# Fitting a nanobody to a RutC family protein

How does a binder grip a surface crowded with charged and polar side chains that water already serves well? This site on a RutC family protein mixes acids and bases across helices and loops, with scattered hydrophobic groups. A binder must replace the hydrogen bonds it displaces while covering what nonpolar surface it can.

The structures and binding effects described here all come from computational prediction, not from measurement.

Target sequence: MIREIGASENQQLPFSSATAFGDLVFVSGQGGLSPETGEVVGQDLESQTVQTMENIRLILSKADLTLQHIVKMNVYLKDRSHYKQFNELYQRYFHAPYPSRTLVYCDLNYDLLVEIDAIAVVSREEADERRDNRL

Starting nanobody sequence: ELQLVESGGGLVQAGGSLTVSCAASGDTLNLNIQGWSRQAPGKERELVAEIRPSGRTNYADTVKGRFTISRDNAKNTLYLQMNSLKPEDTAMYYCAALVAISSTKFKKHWGQGTQVTVSG

A model of the two together, with the target as the first chain:
């Protein structure tokens, strides 16, 4: 049974911010939009990537997950010239073993330079730890 | 490296109230479940309360309705408000956090504890 994550405060669009099925959480594509203003945060890759990752983090936190629970990243870049800079920014967020990743180039809504969707999961061992109150 | 430091323990009379705090510093962005455990003399450590990143809480039956866990994300500080204290609440109170390392690894951290003593 699919469950909506963090029932949107503004449900005007035909998609959820994230959905869960079993232990998997699917995060809709996020971009460098401020959650407060709805505006693109800047015209540079760095500011947009940082906001994109923060938006994913906030959505995952509603499912009691962190960026470290991500197992798959789908990355959409507007400009091929951003690949090197994106990897430099991206590597700040993960340690080996990295999530699997698909990266492609395409047009994006608004003035977005980057959009990312993600799939996250909690391991059985961690789920058992959480359930058994072993803190 | 993540560090957890408890404070606010002390001596209080039965029926009184006390708030203990846990300041987190260092690598705080990967904090997941946070909570409080306690250990009384001669007993095993037991979970008192926990709070999840979503804000969802869980309490031991022995403290439900009397204790409240909360978190201030701006200060990276976890709180336990203890009301209607009883002598059996006397224990060393430990702050704990579960930190995700990857999708398959996690680590638990504990503080050094703060003593709460409830007198008669």
């Amino acid at each position: 049974m699919i469950r909506e994550i963090g029932a949107s405060e503004n449900q005007q669009l035909p998609f959820s911010s994230a959905t869960a099925f079993g232990d998997l959480v699917f995060v809709s594509g996020q971009g460098g939009l401020s959650p407060e203003t709805g505006e693109v945060v800047g015209q540079d890759l760095e500011s947009q990537t940082v906001q994109t990752m923060e938006n994913i983090r906030l959505i995952l936190s509603k499912a009691d997950l962190t960026l470290q629970h991500i197992v798959k990243m789908n990355v959409y870049l507007k400009d091929r010239s951003h690949y090197k800079q994106f990897n430099e920014l991206y590597q700040r967020y993960f340690h080996a073993p990295y999530p699997s990743r698909t990266l492609v180039y395409c047009d994006l809504n608004y003035d977005l330079l980057v959009e990312i969707d993600a799939i996250a999961v909690v391991s059985r061992e961690e789920a058992d730890e959480r359930r058994d109150n072993r803190l | 490296e993540l560090q957890l430091v408890e404070s606010g323990g002390g001596l209080v009379q039965a029926g009184g109230s006390l708030t203990v705090s846990c300041a987190a510093s260092g690598d705080t962005l990967n904090l997941n479940i946070q909570g409080w455990s306690r250990q009384a003399p001669g007993k095993e450590r037991e979970l008192v309360a926990e709070i999840r990143p979503s804000g969802r809480t869980n309490y031991a039956d022995t403290v439900k309705g009397r204790f409240t866990i909360s978190r201030d994300n701006a200060k990276n500080t976890l709180y336990l408000q203890m009301n209607s204290l009883k002598p059996e609440d006397t224990a060393m109170y430990y702050c704990a956090a579960l930190v995700a390392i990857s999708s398959t690894k996690f680590k638990k951290h504990w503080g050094q504890g703060t003593q709460v003593t409830v007198s008669g």

Numbering runs sequentially along each chain, not by an antibody scheme. Every mutation is in the 120-residue nanobody, whose binding loops are CDR1, CDR2 and CDR3. Each step is made on the best design so far and compared with it.

## Step 1: I33L

I33 in CDR1 rests against target R130 and L135. Is I33L bad news for binding?

Yes, predicted binding falls, and isoleucine stays. The variant has no reliable pose to inspect. Leucine is the same size but branches differently, so shape may matter here.

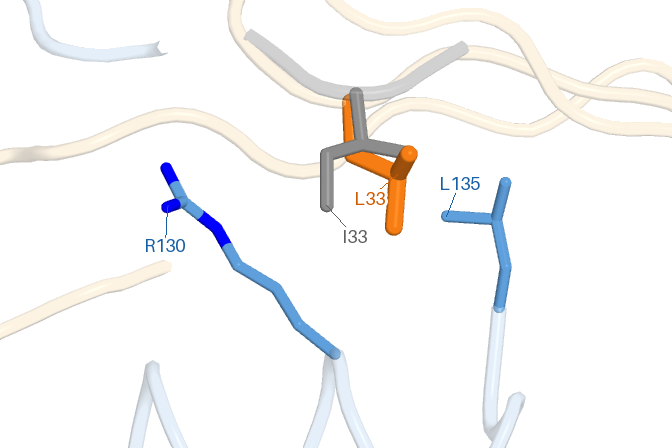
I33L near target R130 and L135, with the old side chain gray, the new one orange and target residues blue. Only one of the repeated predictions is pictured each time, with dashes for its possible hydrogen bonds; some don't hold up in repeat predictions, and the text doesn't count them.

## Step 2: T104R

T104 in CDR3 only grazes target S123. What is the net effect of T104R?

A large loss in binding is predicted, and the mutation is dropped. The nanobody can no longer be placed with confidence. Threonine's faint contact does not explain this, though a much larger side chain may be hard to accommodate.

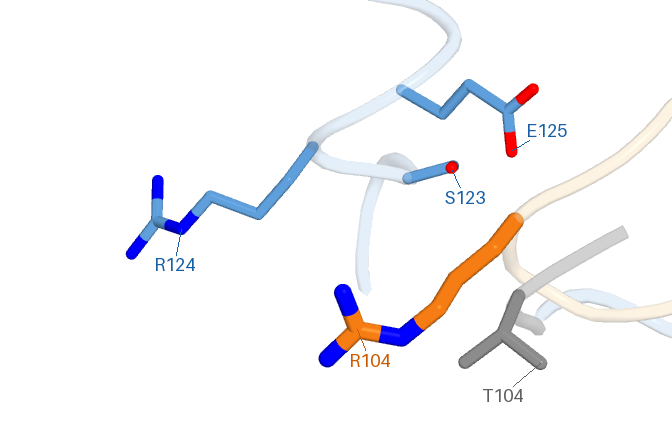
T104R beside target S123, R124 and E125.

## Step 3: R52N

R52 in CDR2 lies against target D64, close to the like charge of target R130. How does R52N alter recognition?

Predicted recognition worsens greatly, leaving no dependable pose, so arginine remains. Its long reach toward the acidic D64 may be worth more than relief from the nearby positive charge.

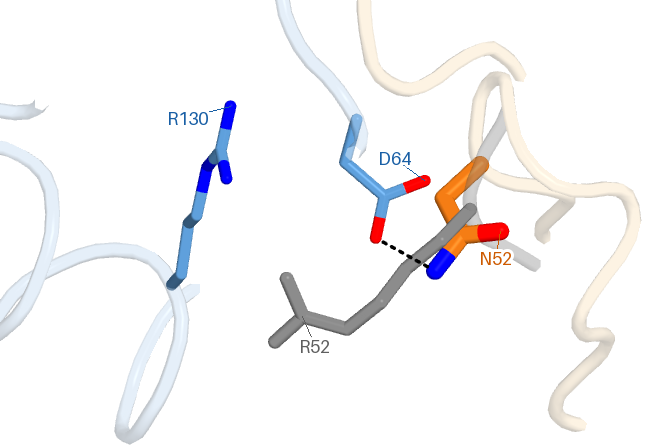
R52N with target D64 and R130.

## Step 4: S54G

S54 in CDR2 shares a backbone hydrogen bond with target S61, touches K62, and bonds to D64 through both backbone and side chain. Does S54G hurt binding?

Yes, predicted binding drops sharply, and serine is kept. The variant's placement is uncertain. Glycine removes the hydroxyl and loosens the backbone, either of which could undo this polar network.

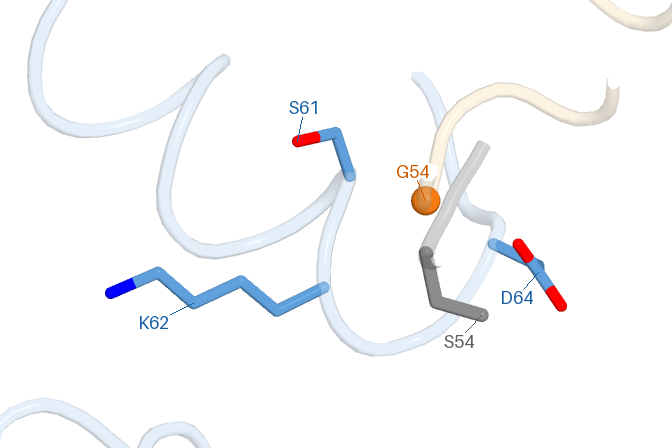
S54G with target S61, K62 and D64.

## Step 5: P53R/S102Q

P53 in CDR2 sits against target S61 and D64, while S102 in CDR3 brushes target Q68. What does P53R/S102Q do to binding overall?

It brings a large predicted loss and is set aside. No trustworthy pose emerges. Losing proline's rigid ring may unsettle CDR2, but its effect cannot be separated from that of S102Q.

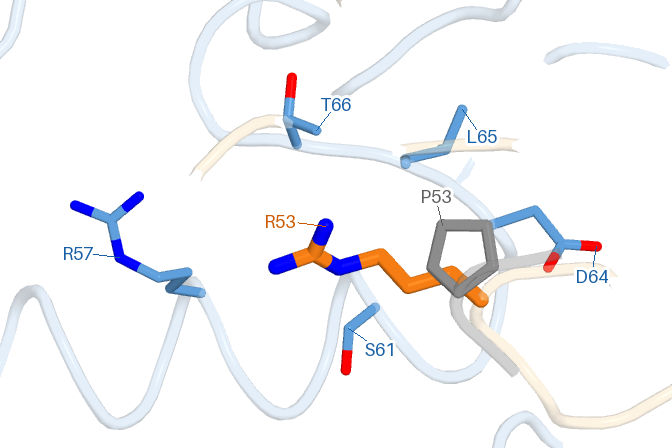
P53R near target R57, S61, D64 and T66.

## Step 6: I33E

The nanobody's I33 offers a hydrocarbon surface to target R130 and L135. How does I33E change recognition?

Recognition is predicted to worsen, and I33 is retained. With no reliable pose, there is no evidence that glutamate pairs with R130. Taken with I33L, this suggests a preference for isoleucine's particular nonpolar shape.

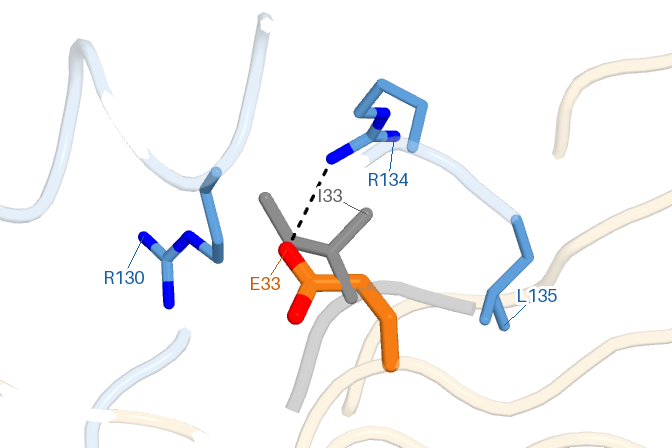
I33E beside target R130, R134 and L135.

## Step 7: S103F

The backbone of S103 in CDR3 hydrogen-bonds to that of target Q68. Is S103F a setback for binding?

Yes, a large one in the prediction, so it is not adopted. The binding geometry is unresolved. Phenylalanine could make the same backbone bond in principle, but its bulky ring may keep the loop from seating.

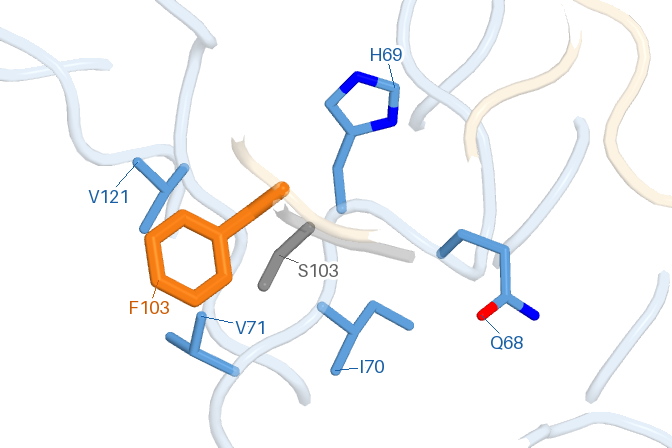
S103F near target Q68, H69, V71 and V121.

## Step 8: S102T/S103P

The nanobody's S102 lightly touches target Q68, and S103 bonds to that residue's backbone. What is the net result of S102T/S103P?

Predicted binding is much weaker, and both serines stay. No convincing pose is found. A branched threonine directly before proline could constrain the loop awkwardly, though this pair does not show which mutation is responsible.

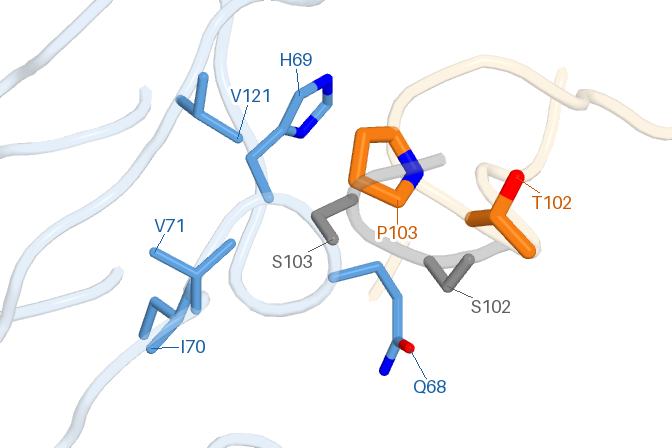
S102T/S103P near target Q68, H69 and V121.

## Step 9: S54K/L98Y

The nanobody's S54 engages target S61, K62 and D64, while L98 in CDR3 leans on target E126. How does S54K/L98Y affect recognition?

Computed recognition becomes far poorer, with no settled pose, and the pair is discarded. Lysine removes the serine hydroxyl and may bring positive charge near K62, while tyrosine adds bulk. Either could contribute.

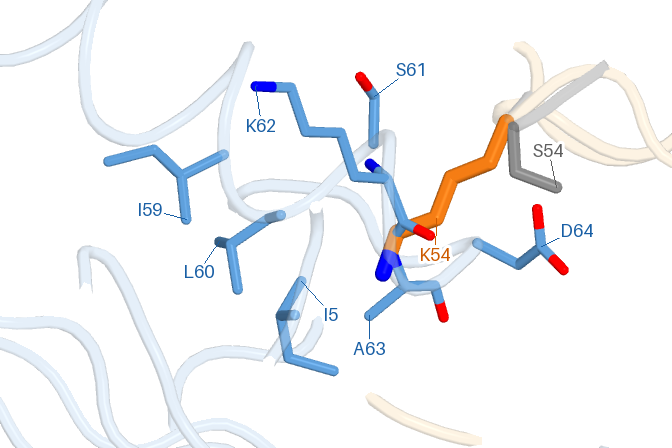
S54K laid onto the earlier design's pose, near target S61, K62 and D64.

## Step 10: L31I/S103P

L31 in CDR1 makes glancing contact with target T66, and the nanobody's S103 bonds to the backbone of target Q68. Is L31I/S103P bad news for binding?

No, it is very good news: predicted binding improves greatly, and this becomes the best design so far. I31 still only skims T66. P103 now nestles against target H69 and V121, and its backbone hydrogen-bonds to target S123.

The pose shifts as well. The nanobody's L29 gains contact with target Y93, its A100 with T66 and its F106 with H69. Meanwhile its N32 and I33 let go of target R130, and its L47 leaves target N133.

Proline may both stiffen CDR3 and supply a compact nonpolar surface. Yet it fares poorly alongside S102T, and neither mutation here is tested alone, so the credit belongs to the pair.

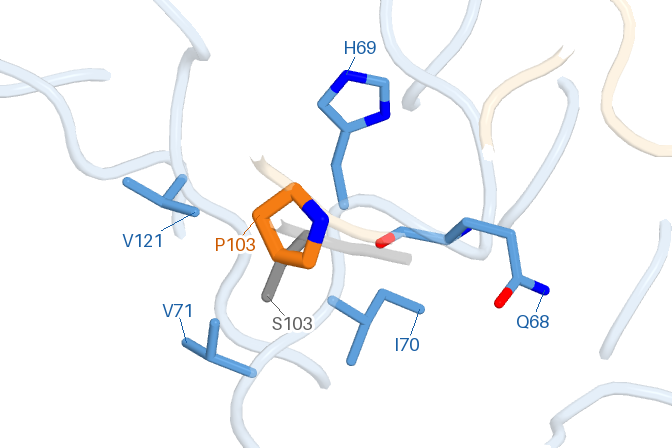
S103P with target Q68, H69, V71 and V121.

## Step 11: F106L

F106 in CDR3 now lies against target H69 and S123. What is the net effect of F106L?

A large loss is predicted, so leucine is rejected. L106 only brushes target E126 and R130, and the nanobody's P103 loses its bond to S123. Its N32 and I33 regain target R130, but its R52 again approaches that like charge. Leucine seems to offer neither the ring's packing nor a polar contact in exchange.

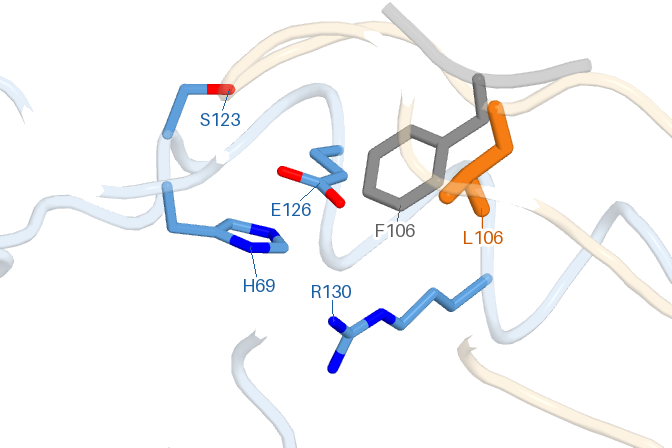
F106L among target H69, S123, E126 and R130.

## Step 12: P53E/I101Y

The nanobody's P53 contacts target S61 and D64, and the backbone of I101 in CDR3 bonds to target H95. How does P53E/I101Y alter recognition?

Predicted recognition deteriorates sharply, and neither mutation is kept. The pose is too uncertain to read. Glutamate might repel D64 or relax a turn held by proline, but the larger tyrosine could also be responsible.

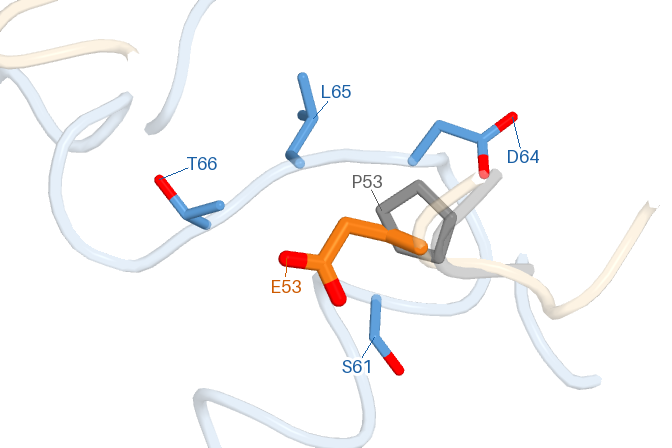
P53E beside target S61, D64, L65 and T66.

## Step 13: T104W

The nanobody's T104 still has only marginal contact with target S123. Does T104W harm binding?

Yes, severely in the prediction, and threonine stays. W104 reaches target V121, but the nanobody's K108 loses its hydrogen bond to the backbone of target R134. As with arginine, added bulk here may disturb how the rest of CDR3 sits.

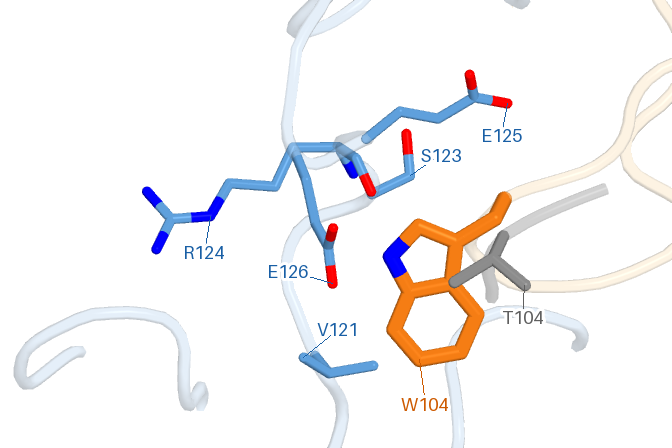
T104W near target V121, S123 and E126.

## Step 14: S54N/L98V

The nanobody's S54 keeps its contacts with target S61, K62 and D64, while its L98 now rests on target L135. Where does S54N/L98V leave binding overall?

Predicted binding ends up far weaker, without a credible pose, and the pair is dropped. Asparagine may not reproduce serine's hydrogen-bond geometry, and valine shortens a hydrophobic side chain. Their separate costs are unknown.

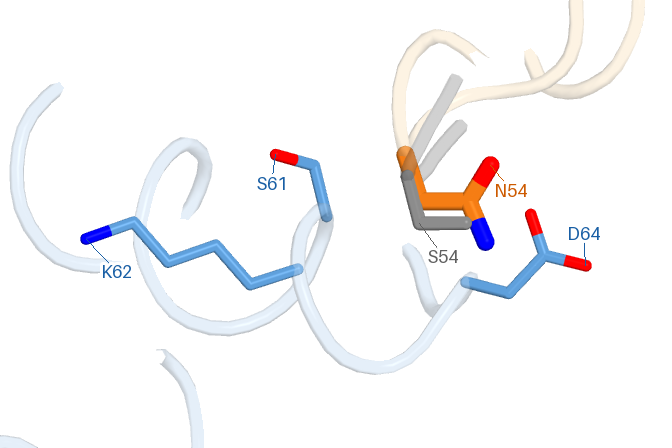
S54N with target S61, K62 and D64.

## Step 15: F106R

The ring of the nanobody's F106 meets target H69 and S123. How does F106R change recognition?

Predicted recognition improves, and F106R joins L31I/S103P in the best design so far. R106 lies along target E126, forms a salt bridge with it, and hydrogen-bonds to the backbones of target E126 and N133. Arginine probably suits this spot because it carries positive charge and hydrogen-bond donors on a long arm, which neither phenylalanine nor leucine does.

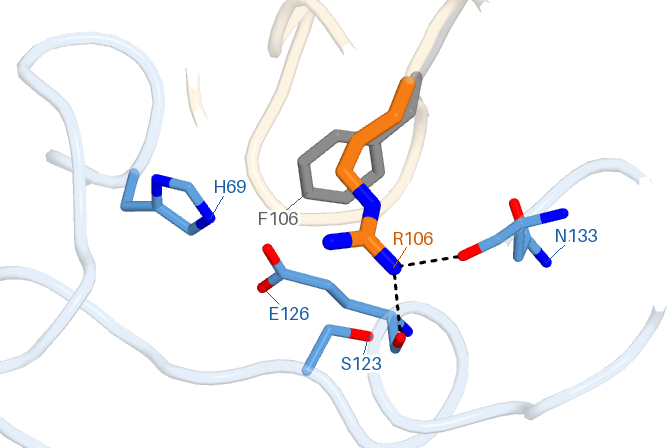
F106R among target H69, S123, E126 and N133.

## Step 16: A97R/L98I

In CDR3, A97 scarcely reaches target L135, while L98 presses against target R134 and L135. Is A97R/L98I bad for binding?

Yes, predicted binding falls steeply, and both mutations are left behind. R97 finds no stable target partner, and I98 contacts target N133 and L135. The nanobody's I33 and R106 gain contacts with N133, and its E50 forms a salt bridge with target R134, but its L29 leaves target R57. These contacts do not readily explain so large a loss.

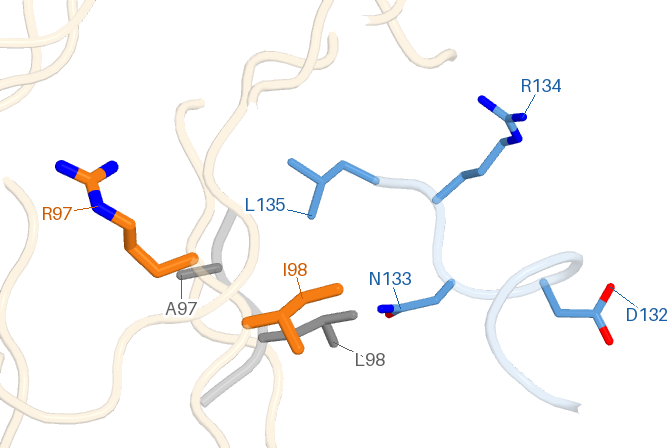
A97R/L98I near target D132, N133, R134 and L135.

## Step 17: N30V

N30 in CDR1 both touches and hydrogen-bonds to target Q68. What is the net effect of N30V?

A large loss in binding is predicted, so asparagine stays. Valine still touches Q68, but its side chain cannot hydrogen-bond. The nanobody's D27 gains a bond to target H95, while its L29 and A100 lose target R57 and T66, respectively. The bond to Q68 may help align the surrounding contacts.

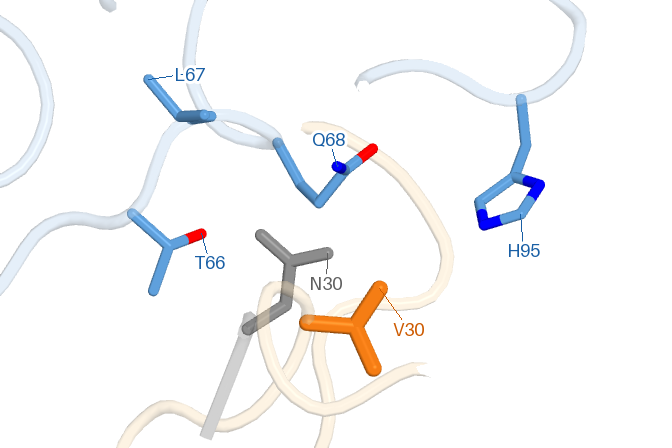
N30V beside target T66, L67, Q68 and H95.

## What does this target want from a binder?

The best design overall is L31I/S103P/F106R. Its predicted binding is far better than that of the starting nanobody, although confidence in the modelled interface is only moderate.

Final nanobody sequence: ELQLVESGGGLVQAGGSLTVSCAASGDTLNINIQGWSRQAPGKERELVAEIRPSGRTNYADTVKGRFTISRDNAKNTLYLQMNSLKPEDTAMYYCAALVAISPTKRKKHWGQGTQVTVSG

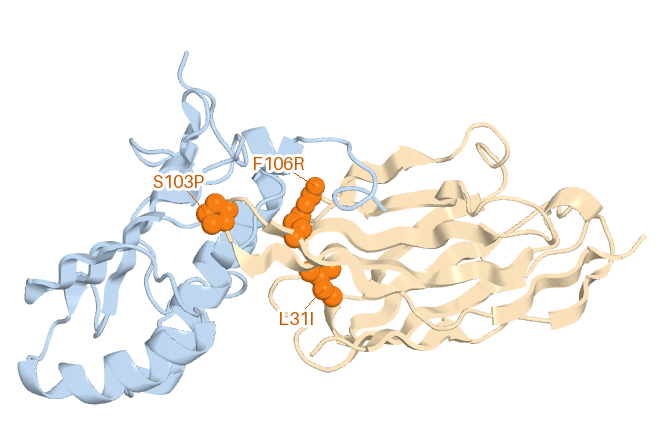
The whole final complex, with the target pale blue, the nanobody pale orange and the side chains changed by L31I/S103P/F106R as orange spheres.

In CDR1, the predictions favor a hydrogen-bonding asparagine at position 30 facing target Q68, and isoleucine at 33 against target L135. Alongside them, the nanobody's L29 covers target R57 and Y93, and its N32 bonds to the backbone of target D64. In CDR2, they favor a long, basic R52, a rigid P53 and a small, polar S54 gathered around D64, which also forms a salt bridge with the nanobody's R56.

In CDR3, the predictions favor proline at 103 against target H69 and V121, when accompanied by the nanobody's I31 and S102, and arginine at 106 paired with target E126. The nanobody's L98 supplies nonpolar contact with target R134 and L135, while its K108 bonds to the backbones of target R131 and R134.

They argue against large side chains at nanobody position 104, phenylalanine at 103, leucine at 106, and removing the polar groups at 30 or 54. Even a swap as mild as I33L carries a predicted cost. This site appears to reward close shape matching and well-placed hydrogen bonds, with added charge favored where it has a partner.